The target was a type II toxin-antitoxin system RelE family toxin from Verrucomicrobiaceae.

Target sequence: MRSIVFHRRAAKYLSRMPRERAIQVRDALREVAGLANIADHPDIKPMSGNLTGWSRLRVGSYRAILTVIEIDNVLYVDALGPRGDIYKG

Starting nanobody, numbered sequentially along the chain: QVQLVESGGGLVQAGGSLRLSCAASGSISDFRQMGWYRQAPGKERELVAAINIIAGKSYYADSVKGRFTISRDNAKNTVYLQMNSLKPEDTAVYYCAALRLGFSDPYWGQGTQVTVSS

In silico complex, binder last:
């Protein structure tokens, strides 16, 4: 299972979420962290175009932006927020 | 403010090599991907190579795999494009780009001309 590491802004967003929503997000991230290939998770989609190598995870109306740091066995969560805000539309 | 400064372009004969550099400065702590794009006359700008600066993974267009290598100076915010075995079809303006997640537009450099003569 990969370690989950949060960028400061993602950790801040998570700390401000309602408790039930934060639990849902943490549970989804643990599911992804347990996969050898994160693309196997049904709510992961790779980002395209200029953002190749980054992925988004859907959790209800929220999105997490993440990548895998293979050398450190880390799932890095760069951003967390509502669906529209992360991608600006 | 952000600046991307490309260097290393020029005229070279087919089969030759060039190394492009892109130095990033300013408010750059939120950059997540850097890369090189090129645009030939009459063609759309296309991705050549990119590096995920968090994960360290590199990505290449099929047309340049095995000939071009993107790398990053770990101590500096500088990316390089080593271009070997150059062909006339590699002739283009090469642009450095830097991307921040959560923003729609990349930062672009001014571009550097690469001309490969046969």

All structures and binding outcomes here were predicted from computer models of the complex, not measured.

Step 1 made the edit S58T in the binder's CDR2, where S58 had no lasting contact with the target. Predicted binding held steady versus the reference, meaning the best design so far. T58 made no lasting contact either, so its added methyl group probably had nothing to act on. The starting design remained the reference.

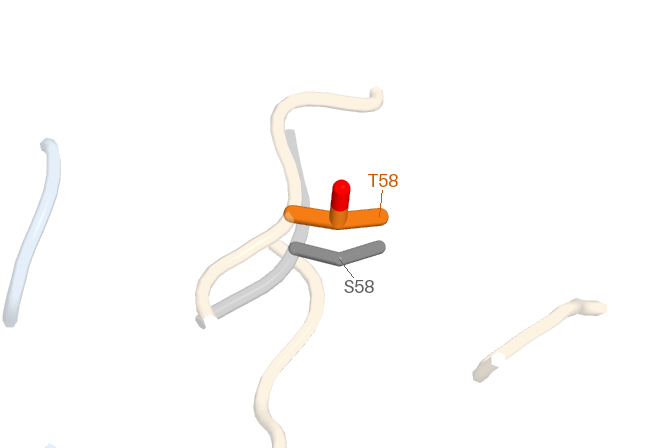
Close-up of S58T, with the old side chain in gray and the new one in orange; target residues, blue in these close-ups, are too distant to be drawn here. Dashes in these pictures mark polar contacts in a single prediction; the text counts only contacts that most of the models share.

Step 2 combined N52R and Y59L in CDR2 with L101E in CDR3. Binder N52 had packed against target W54 and hydrogen-bonded to T67, Y59 had rested on target T52 and G53, and L101 had met target L51, W54, I65 and D78. With these edits, predicted binding appeared greatly diminished, and they were dropped. No reliable binding pose emerged. Glutamate may have been ill suited to greasy neighbors and the like-charged D78, though the other edits could also have been responsible.

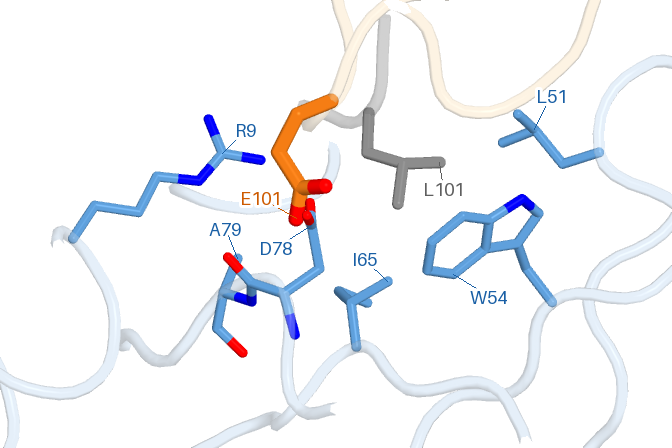
L101E laid onto the earlier pose, near target L51, W54, I65 and D78.

Step 3 tried R32S in CDR1 with L101K and G102A. Binder R32 had formed a salt bridge with target D78, hydrogen-bonded to H7 and packed on W54, while sitting near the like-charged R9. L101 had occupied the patch around target L51, and G102 had grazed target I86 and K88. The variant was predicted to bind far less avidly than the reference and was set aside. Its placement was uncertain. Serine cannot form a salt bridge and lysine brings charge to a largely nonpolar patch, so either might have contributed.

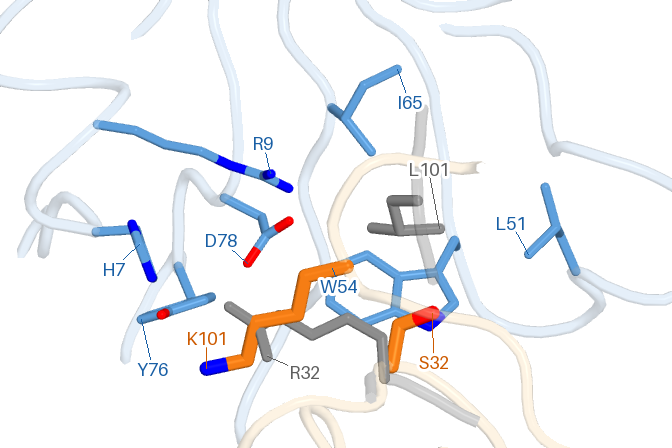
L101K and R32S laid onto the earlier pose, with target H7, R9, L51, W54 and D78.

Step 4 made A55I in CDR2, where alanine had just brushed the target strand of T67, V68 and I69. The predicted effect was a severe impairment, and the edit was not kept. The model found no convincing pose, perhaps because isoleucine needed more room than this arrangement offered.

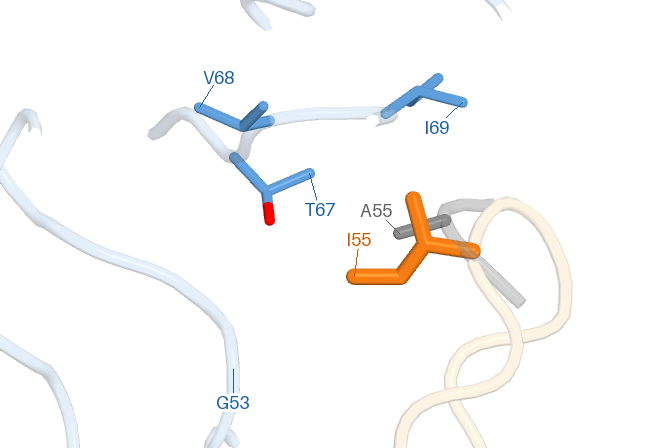
A55I beside target G53, T67, V68 and I69.

Step 5 brought together Q33R in CDR1, Y59S and L101A. Binder Q33 had hydrogen-bonded to the backbone of target N50 and T52 and leaned on L51. Y59 had covered target T52 and G53, and L101 the patch around target W54. What these edits did, basically, was reduce predicted binding, so the reference stood. Their contacts could not be established. Shrinking two side chains presumably gave up packing surface, and arginine may have fitted poorly against the target loop.

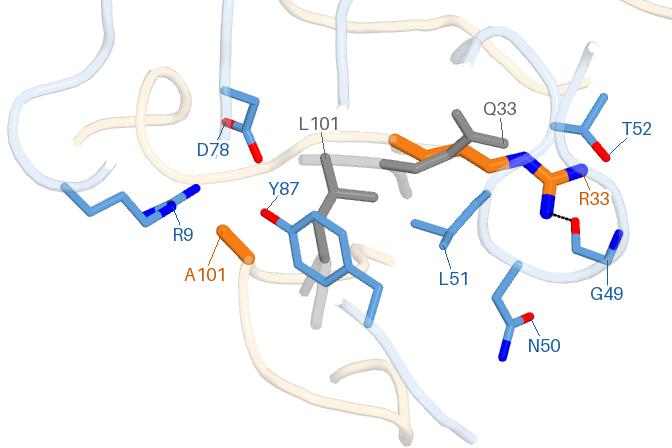
Q33R and L101A near target R9, N50, L51, T52 and D78.

Step 6 joined Q33R with N52F and L101Y. Binder Q33 and N52 had supplied hydrogen bonds to the target's loop backbone and T67, respectively, and L101 had packed against target L51 and I65. The model suggested that affinity ended up far lower than before, and the edits were discarded. No dependable pose was found. All three side chains grew, so crowding was plausible, and phenylalanine could not replace asparagine's hydrogen bond.

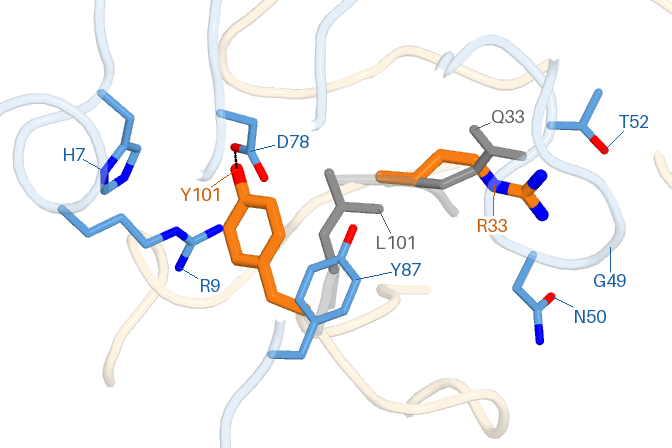
L101Y and Q33R near target H7, R9, N50, T52 and D78.

Step 7 tested R32F, A55G and F103L. Binder R32 had paired with target D78, A55 had lightly touched the strand around target V68, and F103 in CDR3 had made no persistent contact. Computed binding deteriorated sharply versus the reference, which was retained. The variant had no trustworthy pose. As in step 3, losing the salt bridge was a possible cause, but the accompanying edits prevented a firm attribution.

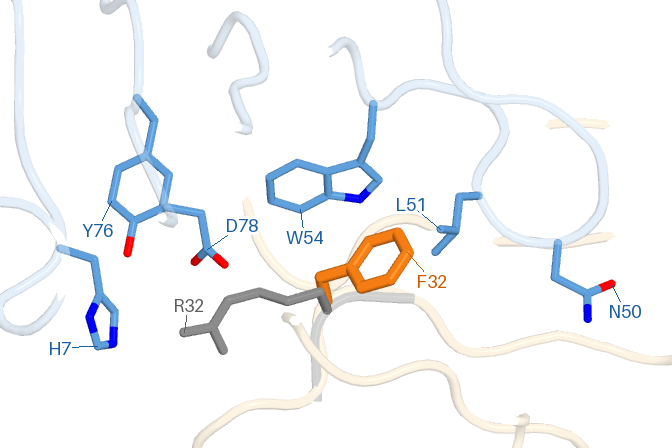
R32F laid onto the earlier pose, with target H7, W54, Y76 and D78.

Step 8 made Y59F alone, removing the hydroxyl from a binder ring that had lain against target T52 and G53. In the presence of Y59F, predicted binding appeared diminished, so tyrosine stayed. The pose became uncertain. No hydrogen bond had been seen for that hydroxyl, and the contacts did not explain the loss.

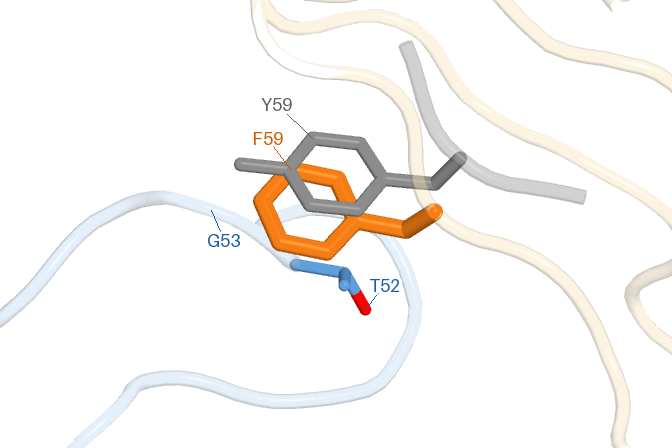
Y59F beside target T52 and G53.

Step 9 made I54T in CDR2, where isoleucine had nestled against target W54, T67 and Y76. The I54T variant was expected to bind much less avidly than the reference and was not carried forward. It could not be placed reliably. Threonine is also branched but is smaller and polar, so it probably covered these aromatic residues less well.

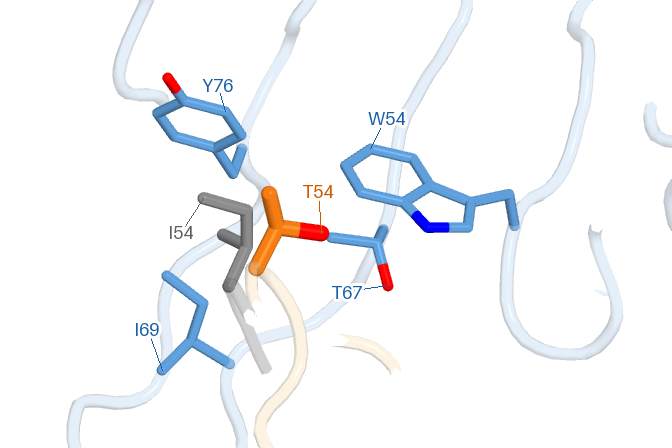
I54T laid onto the earlier pose, with target W54, T67, I69 and Y76.

Step 10 combined Q33N, I53S and S58T. Binder Q33 had engaged the backbone of target N50 and T52 and packed on L51, while I53 and S58 in CDR2 had made no lasting contact. The prediction was a large improvement, and this variant became the reference.

N33 kept the glutamine's contacts and added a hydrogen bond to target W54. S53 stayed clear of the target, and T58 brushed target T52. In the binder framework, L47 settled against target G49 and N50, and binder A50 also reached N50. Meanwhile, binder Y37 stopped packing on target N50, binder N52 lost its bond to T67, and Y59 left G53. The shorter amide may have let the target loop seat more closely. S58T alone had been neutral, but no edit could be credited individually.

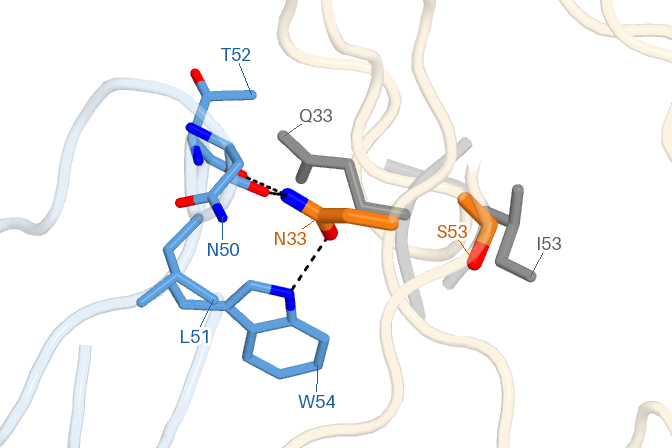
Q33N and I53S, with target N50, L51, T52 and W54.

Step 11 made N33K, replacing the binder amide that had bonded to target W54 and the backbone of N50 and T52. What N33K did, basically, was cut predicted binding steeply, so asparagine stayed. No credible pose remained. Lysine is longer and charged, and its side chain can only donate hydrogen bonds, so it probably could not reproduce the amide's network.

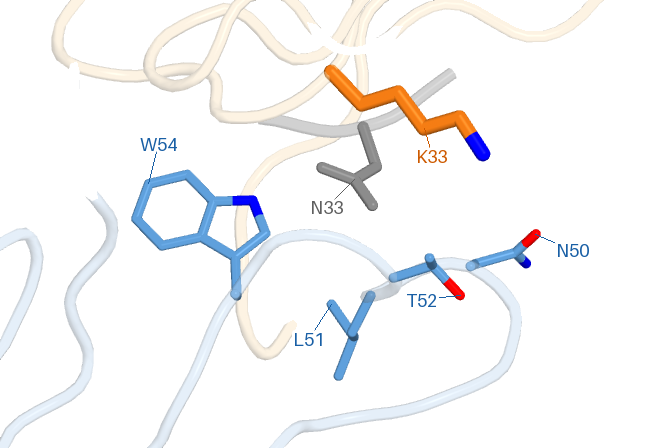
N33K beside target N50, L51, T52 and W54.

Step 12 tried N52R, T58V and Y59R. In the reference, binder N52 had bonded to the backbone of target T52 and packed on W54, T58 had grazed target T52, and Y59 had lain on target G49 and T52. The model suggested that these edits left affinity far lower than before, and none was kept. The pose was unresolved. Two long, charged side chains may have been hard to accommodate against this loop.

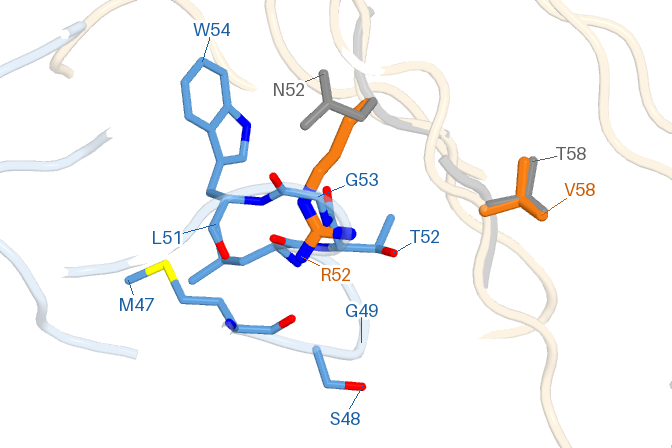
N52R and T58V laid onto the earlier pose, with target G49, L51, T52, G53 and W54.

Step 13 made N52R by itself, at the binder position that had touched target W54 and the T52 backbone. Modeled binding deteriorated heavily versus the reference, and the edit was rejected. Again the complex could not be modeled with confidence. This edit alone sufficed for a large predicted loss, possibly because arginine overfilled a site suited to a compact amide.

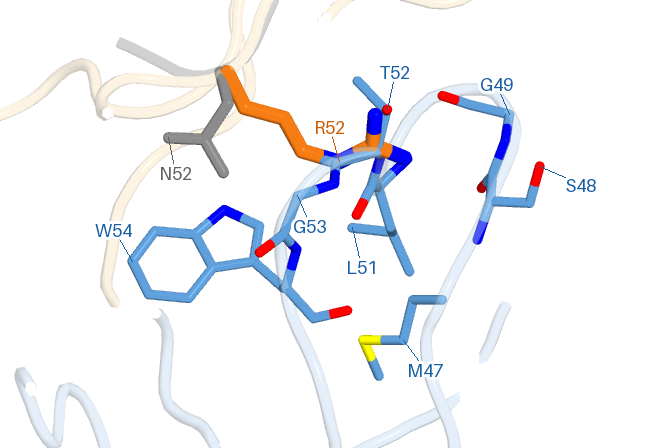
N52R laid onto the earlier pose, with target M47, L51, T52, G53 and W54.

Step 14 made N52D, putting a side chain of similar shape where the binder's asparagine had bonded to the target T52 backbone. With N52D, predicted binding appeared strongly diminished, and the reference was unchanged. There was no secure pose. Size alone evidently did not suffice: aspartate adds a negative charge and lacks the amide's hydrogen bond donor, either of which could have mattered.

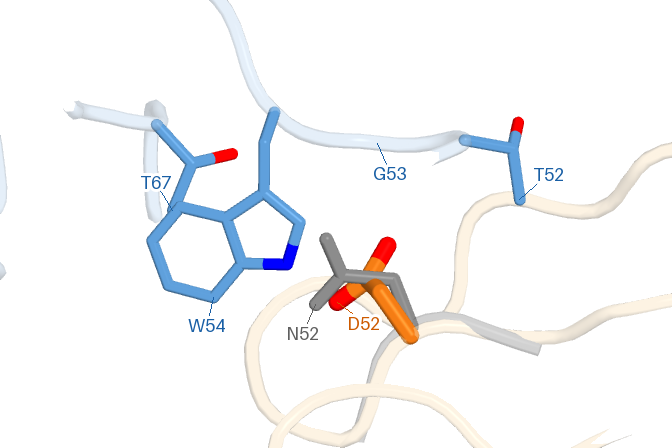
N52D near target T52, G53, W54 and T67.

Step 15 made A55V, at a binder alanine that by then packed against target T67. The variant was predicted to bind more avidly than the reference and took its place. V55 still met T67, while binder I54 lost its own contact there. A modest increase in nonpolar bulk may have filled the space better, although the contacts showed no clear gain. The larger isoleucine of step 4 had been tested on a different background, so the comparison was imperfect.

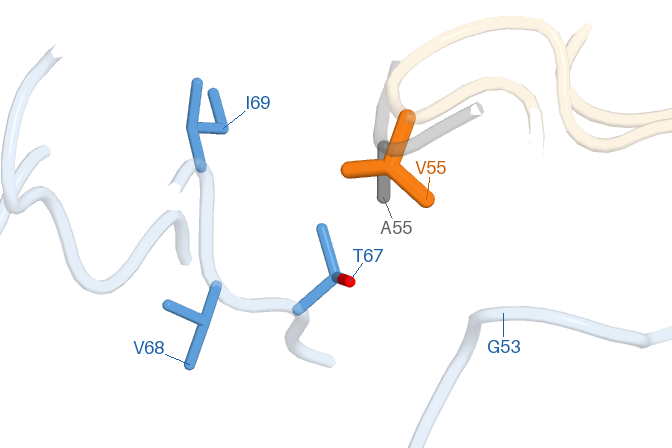
A55V beside target G53, T67, V68 and I69.

Step 16 combined A50Q, I54L and T58V in CDR2. Binder A50 had skimmed target G49, N50 and T52, I54 had packed on target W54 and I69, and T58 had lightly touched target T52. The forecast was a major impairment, and the edits were abandoned. The binder's position was uncertain. Glutamine may have crowded the target loop, or leucine's different branching may have spoiled the packing, but the effects could not be separated.

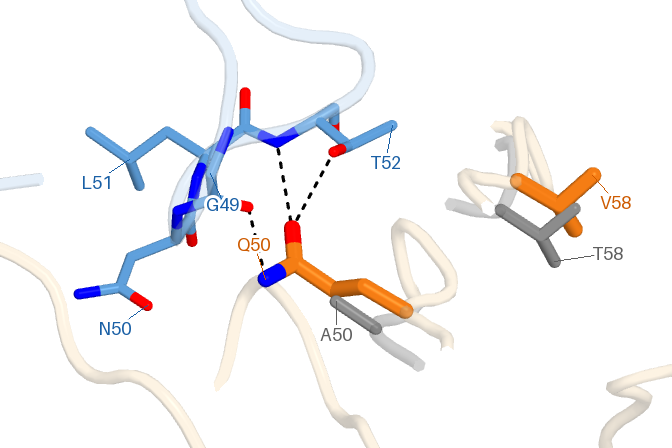
A50Q and T58V near target G49, N50, L51 and T52.

Step 17 tested I51L and K57R in CDR2 with S104R in CDR3. Binder I51 had grazed target T52, K57 had rested on target G53, and S104 had packed against target K88. What the edits did, basically, was reduce predicted binding drastically, so the reference held.

L51 in the binder had no persistent contact, R57 stayed on target G53, and R104 met target I86 and Y87. Binder N52 gained packing on target T52, V55 reached G53, and the G102 backbone bonded to target R9. However, target N50 lost its hydrogen bond from binder Y37 and its packing with L99. The new contacts may not have compensated for this looser hold on N50.

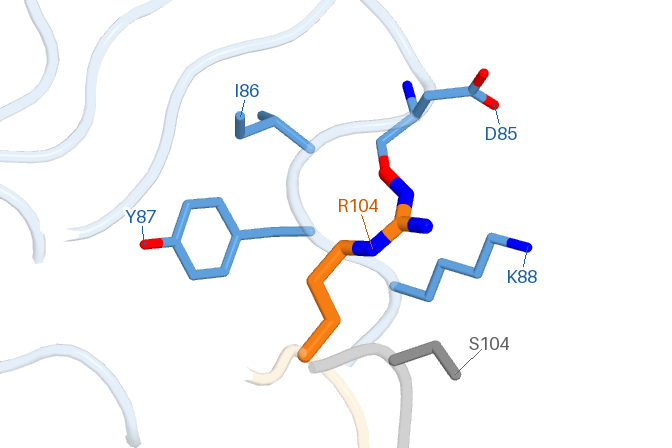
S104R with the old binder laid onto the new pose, beside target D85, I86, Y87 and K88.

Step 18 made F31I in CDR1, where phenylalanine had formed no lasting target contact. The model suggested that F31I left affinity higher than before, and the variant became the reference. I31 did not engage the target either, but the backbone of binder T58 gained a hydrogen bond to target T52. The effect was presumably indirect, perhaps a shift in how the binder's loops sat.

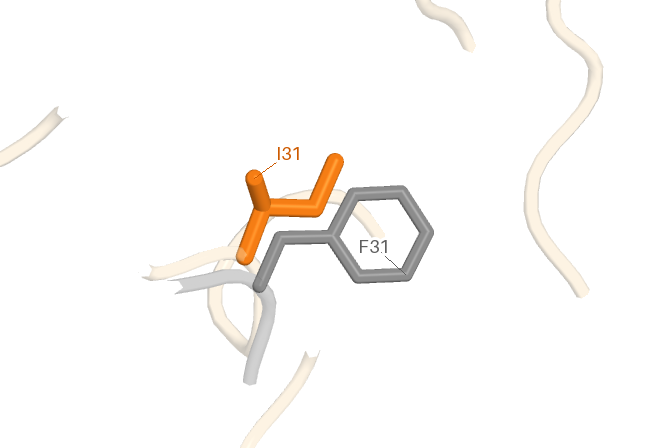
F31I, with no target residue close enough to be drawn.

The best design overall carried F31I, Q33N, I53S, A55V and S58T. It had a confidently modeled interface and was predicted to bind far better than the start.

Final sequence: QVQLVESGGGLVQAGGSLRLSCAASGSISDIRNMGWYRQAPGKERELVAAINSIVGKTYYADSVKGRFTISRDNAKNTVYLQMNSLKPEDTAVYYCAALRLGFSDPYWGQGTQVTVSS

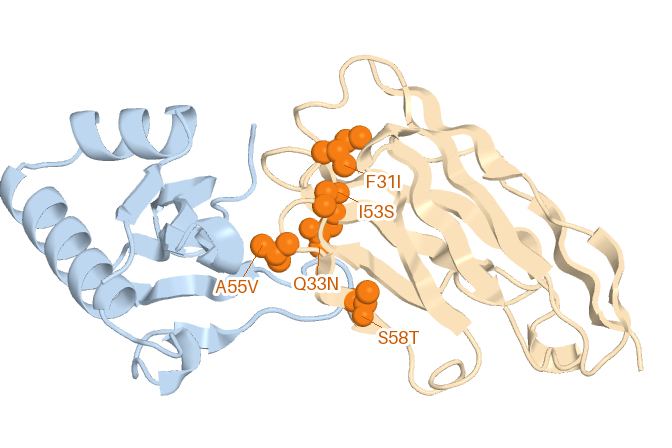
The whole final complex, with the target in pale blue, the binder in pale orange and side chains that differ from the start as orange spheres.

The predictions favored a binder that held the target loop from G49 to G53 with compact, neutral hydrogen-bonding groups. Asparagine suited binder position 33, reaching target W54 and the backbone of N50 and T52, and also position 52, reaching the T52 backbone. Binder Y37 bonded to target N50, as the T58 backbone did to target T52. Binder L47, K57, Y59 and L99 packed around the same loop, with tyrosine preferred to phenylalanine at 59.

Beside the loop, the models favored nonpolar side chains of moderate size: binder I54 against target W54 and I69, and V55, which finished against I69. Binder R32 lay on target W54 and kept its salt bridge to D78. In CDR3, L101 finished against target H7 and R9, while F103 and S104 made backbone hydrogen bonds with target Y87. Every variant replacing R32 or L101 fared worse, though always alongside other edits. Just off the interface, isoleucine was preferred to phenylalanine at binder position 31.

The predictions argued most directly against charged side chains at binder positions 33 and 52, polar threonine at 54 and, on the starting background, isoleucine at 55. They also suggested avoiding changes that add contacts elsewhere while loosening the hold on target N50.